Client: The target is a HEAT repeat domain-containing protein from Nocardia.

Target sequence: MVGLDPALRRLTRDIGKLLQPYGFDGADPRWARVTPDGVAVVGRDRIQRTWTDGQQVARFGLAAAATPIAWWEFQQWRAARHGRAHPPLAEATGPGLVETREIGAEGAESWSLGTDPAQEGQQVRQADLDALRADLPRRVHACARRALRLLEPDRYLDELLAVPDPDLATREAIAILLAAQGQGPRLDEALERLRAGAADSAAVTAAADVVAYVRDRAPVA

Starting minibinder: MRRRRLRRRIEAYIDPEDDFWRLVIRRGDDIEVIIYRMGDSVSILFDDGSYISFPASELARLLR

Consultant: All the structures and outcomes here are computed predictions, not measurements.

Client: What does M38->Y do to the binder?

Consultant: It is predicted to destabilize the complex greatly. On strand 4, methionine nestles among target D14, L18, R133, L136 and P137. Tyrosine loses L136, and binder S41 loses its contact with target A134. The rigid ring may fit less well than a flexible chain, so M38 stays.

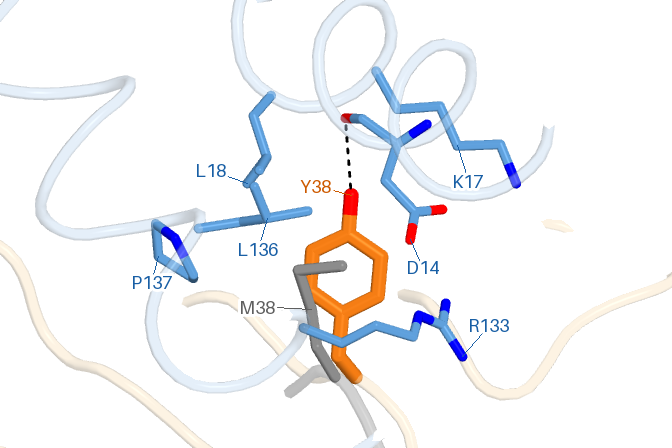
M38->Y near target D14, L18, R133 and P137, with the old side chain gray, the new one orange and target residues blue. These views use one predicted model apiece and draw its polar contacts as dashes; the text counts only contacts that most of the models share.

Client: And Y51->W, on strand 6?

Consultant: Predicted binding is essentially unchanged. Either ring rests against target R138, and the larger one finds no new partner. The substitution is not kept.

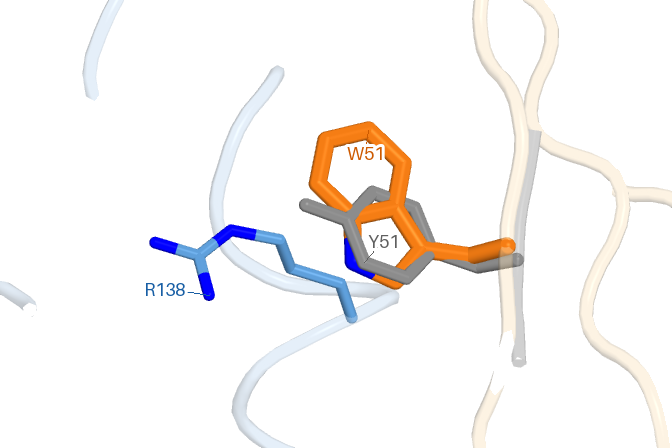
Y51->W beside target R138.

Client: What about Y51->L?

Consultant: This variant is predicted to stabilize the complex and becomes the parent sequence. Leucine only grazes target A134, P137 and R138, but backbone hydrogen bonds shift elsewhere. Binder I31 gains one to target R145, binder D47 replaces F46 as the partner of target H141, and binder Y36 loses its bond to target L18. The benefit may come from this resettling.

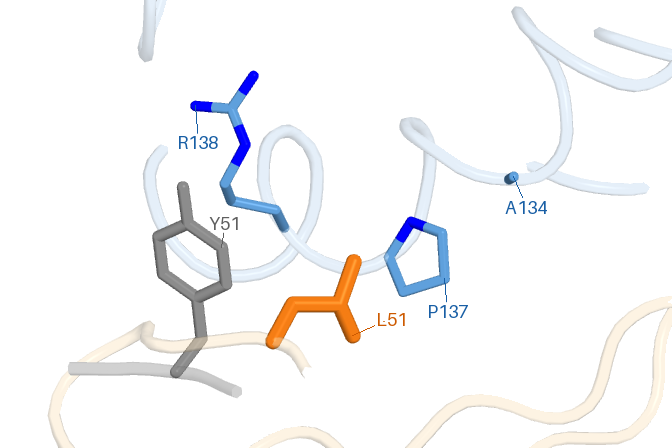
Y51->L with target A134, P137 and R138.

Client: How does M38->V fare on that parent sequence?

Consultant: It is predicted to diminish binding sharply. Valine keeps target R133 but loses D14, L18 and P137, and contacts gained elsewhere do not compensate. A short, branched side chain probably cannot span this hollow.

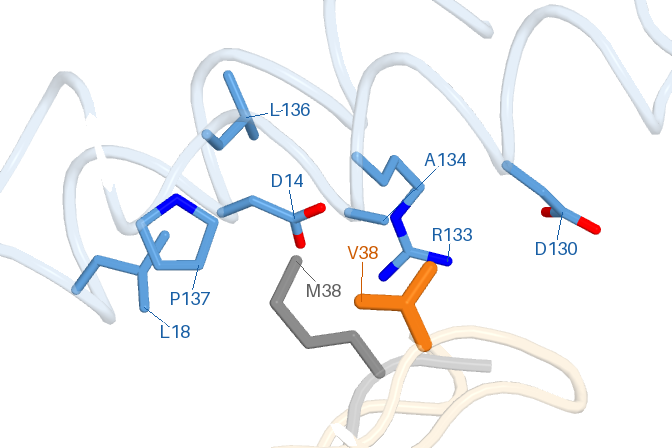
M38->V amid target D14, L18, R133 and P137.

Client: What happens with R22->N, on strand 3?

Consultant: The substitution is predicted to destabilize the complex. Arginine hydrogen-bonds to target Q20 and the K17 backbone while lying against P21. Asparagine merely brushes K17 and P21, apparently too short to make those bonds.

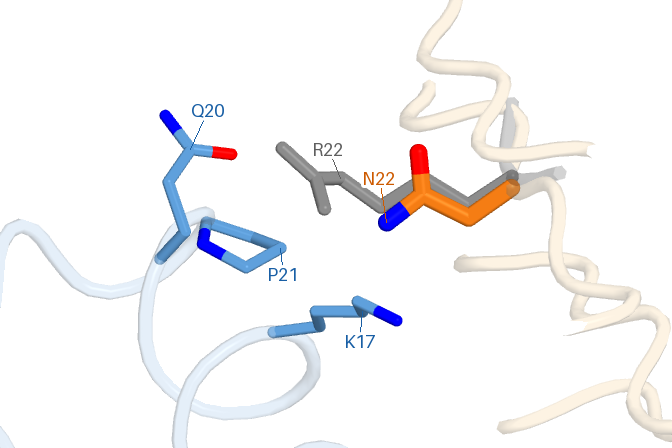
R22->N facing target K17, Q20 and P21.

Client: And Y13->E, on strand 2?

Consultant: That is predicted to diminish binding. Tyrosine skims target K17 and Q20, while glutamate skims only Q20 and forms no salt bridge with the lysine. Such faint contacts do not fully explain the loss.

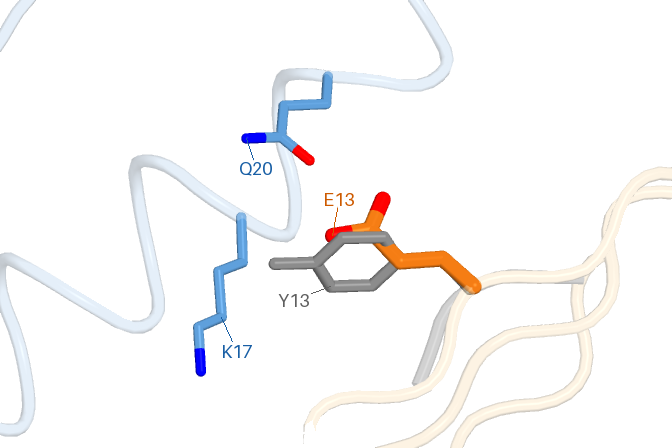
Y13->E near target K17 and Q20.

Client: What about the loop substitution D18->Q?

Consultant: It is predicted to destabilize the complex. In the parent sequence, aspartate forms salt bridges with target R13 and K17. Neutral glutamine only grazes these and R10. The missing charge seems to outweigh a new salt bridge between binder D47 and target R145.

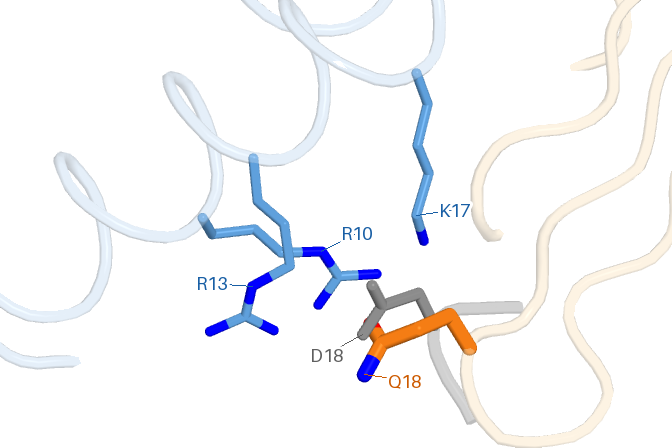
D18->Q with target R10, R13 and K17.

Client: And D48->I, in another loop?

Consultant: This variant is predicted to diminish binding. Either residue hardly reaches target H141. Target R145 trades its hydrogen bond with binder I31 for a salt bridge with binder D47, leaving the cause unclear.

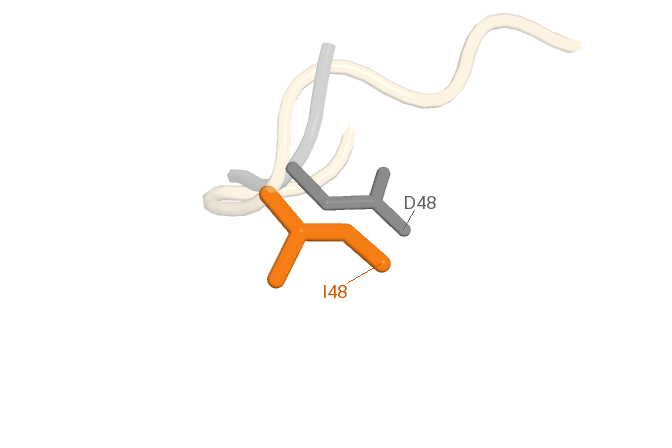
D48->I, with no target residue near enough to draw.

Client: What does M38->Y do now that the binder carries L51?

Consultant: Again it is predicted to destabilize the complex greatly. Tyrosine holds on to target R133 alone, giving up D14, L18 and P137. That suggests a poor fit in both backgrounds.

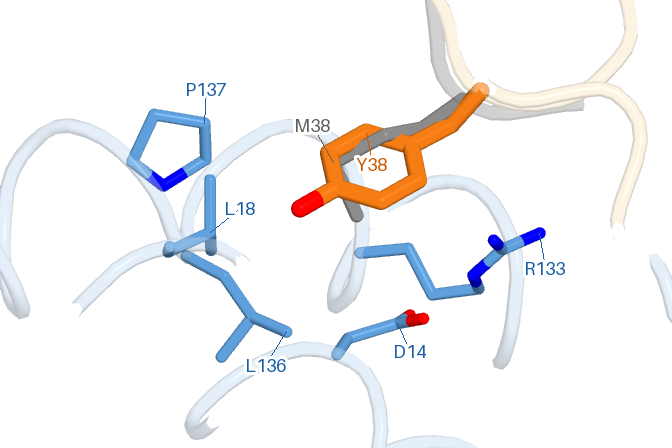
M38->Y among target D14, L18, R133 and P137.

Client: How about Y13->A + D15->L + I34->K + L51->V?

Consultant: Together they are predicted to diminish binding severely. The binder cannot be placed reliably, so its new contacts are unknown. Leucine cannot reproduce the salt bridge from binder D15 to target K17, and lysine puts a charge where binder I34 covers target P21 and Y22. Either could hurt, but this variant isolates no culprit.

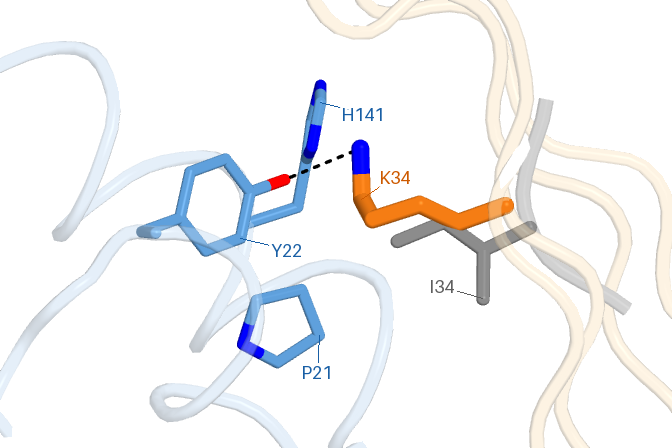
I34->K near target P21, Y22 and H141.

Client: And F20->M + I31->Y + S41->N + D47->S?

Consultant: The set is predicted to destabilize the complex. Binder M20 keeps target K17 and adds D14, binder N41 presses closer to target A134, and binder Y31 hydrogen-bonds to target Y22 and H141. However, position 31 gives up target P21 and R145, and position 47 loses its backbone bond to H141. The losses may outweigh the gains.

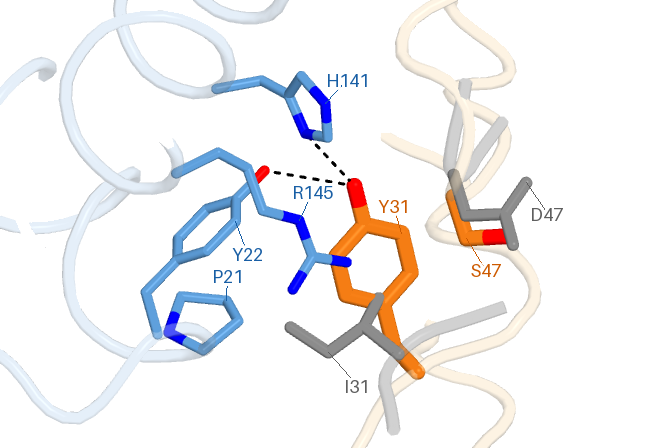
I31->Y + D47->S with target P21, Y22, H141 and R145.

Client: What comes of I34->R + Y36->W + L45->R + D47->A?

Consultant: This variant is predicted to diminish binding drastically, and no trustworthy bound arrangement emerges. In the parent sequence, I34 meets target P21 and Y22, binder Y36 meets target L18 and P137, and binder L45 meets target P137 and H141. Arginines plausibly suit this largely nonpolar surface badly, though the substitutions cannot be judged separately.

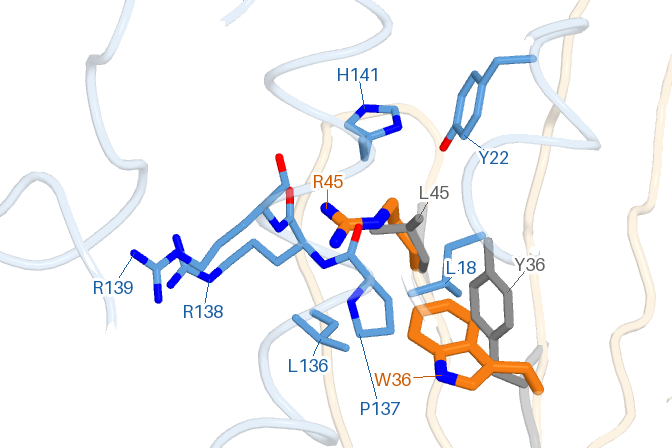
L45->R + Y36->W, overlaid on the parent sequence's pose, near target L18, P137 and H141.

Client: What about D18->S?

Consultant: It is predicted to destabilize the complex strongly. The salt bridges to target R13 and K17 vanish, leaving a faint touch on K17. Serine seems to offer neither the charge nor the reach for this basic patch.

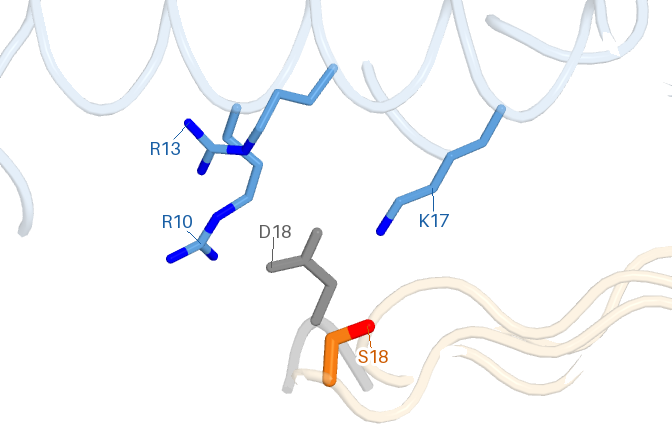
D18->S beside target R10, R13 and K17.

Client: And D18->W?

Consultant: Tryptophan is predicted to diminish binding, though less than serine. Its ring leans on target R10 and R13, which may partly offset the lost salt bridges. The binder keeps D18.

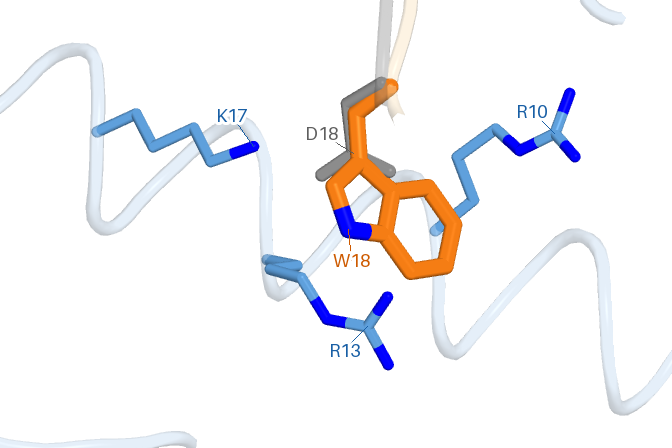
D18->W facing target R10, R13 and K17.

Client: How does I10->L + Y13->F + L45->F + D47->F do?

Consultant: It is predicted to destabilize the complex greatly. Binder position 10 still makes no lasting contact, while F13 settles against target K17. Binder F45 keeps target H141 but loses P137, and the backbone bond from position 47 moves from target H141 to R145, which loses its bond to binder I31. Uncovering P137 may contribute, but that is not isolated.

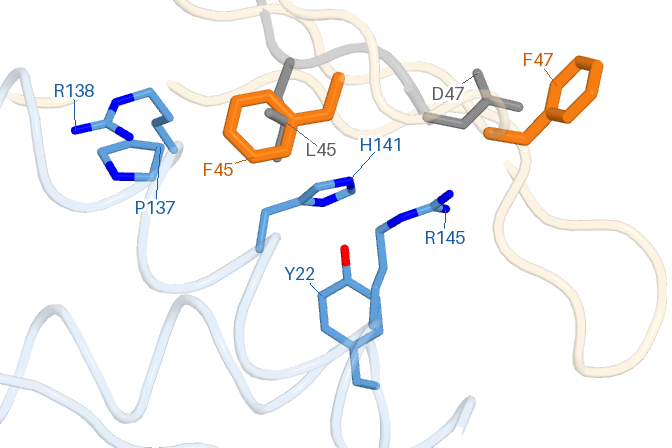
L45->F + D47->F with target P137, H141 and R145.

Client: And L51->V alone?

Consultant: That is predicted to diminish binding sharply. Valine sits against target R138 but lacks leucine's light contacts with A134 and P137. Target R145 also switches its hydrogen bond from binder I31 to D47. These small shifts do not readily explain so large a drop.

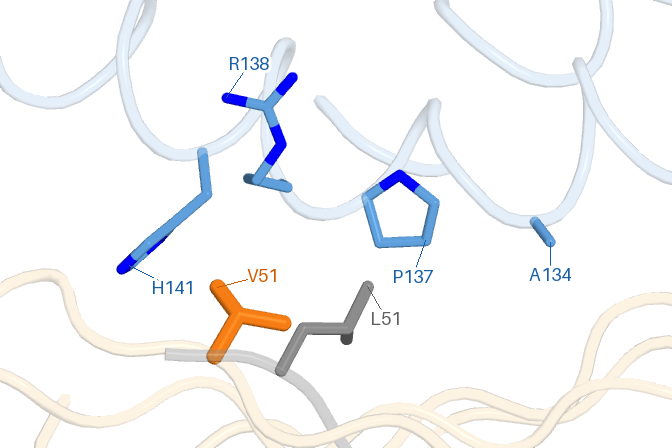
L51->V near target A134, P137, R138 and H141.

Client: What about Y13->W + R22->Y + S43->Y + D47->Y?

Consultant: This variant is predicted to boost binding and becomes the parent sequence. Binder W13 lies against target K17 and Q20, which tyrosine only skims. Binder Y22 gives up arginine's bond to the target K17 backbone but keeps the Q20 hydrogen bond and P21 contact. On strand 5, Y43 covers target A134 and P137, where serine scarcely reaches A134. Binder Y47 rests on target H141 and R145, with backbone hydrogen bonds to both. Broader aromatic coverage probably helps, although no single substitution can take the credit.

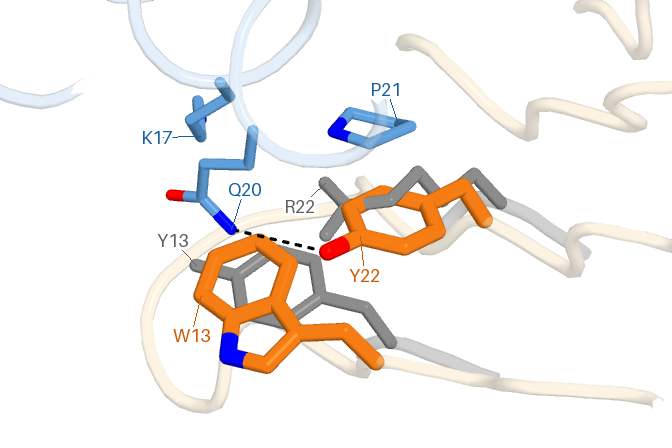
R22->Y + Y13->W beside target K17, Q20 and P21.

Client: Which design is best overall?

Consultant: The one carrying Y13->W + R22->Y + S43->Y + D47->Y + Y51->L. It is predicted to boost binding greatly over the start, with a confidently modelled interface.

Final sequence: MRRRRLRRRIEAWIDPEDDFWYLVIRRGDDIEVIIYRMGDSVYILFYDGSLISFPASELARLLR

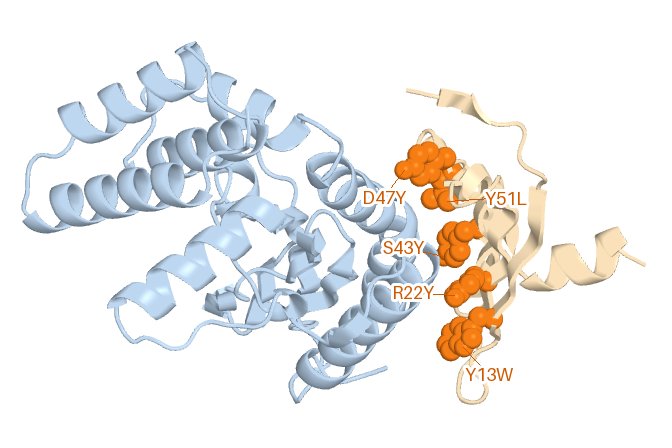
The whole final complex, with the target pale blue, the binder pale orange and side chains that differ from the start as orange spheres.

Client: So what does this target want from a binder?

Consultant: The predictions favor a sheet that lays nonpolar and aromatic side chains across the target's helices. Binder V24, I31 and I34 gather around target P21, binder F20 and Y36 cover target L18, and binder L45 meets target H141. Single substitutions give the clearest evidence: flexible methionine at 38, negatively charged aspartate at 18 facing target K17 and nearby arginines, and leucine at 51. Aromatics at 13, 22, 43 and 47 are favored as a group, with position 22 long enough to hydrogen-bond to target Q20.

They disfavor tyrosine or valine at 38, uncharged residues at 18, valine at 51, asparagine at 22, glutamate at 13 and isoleucine at 48. Positive charges at 34 and 45 also look risky, though that evidence comes only from combined substitutions.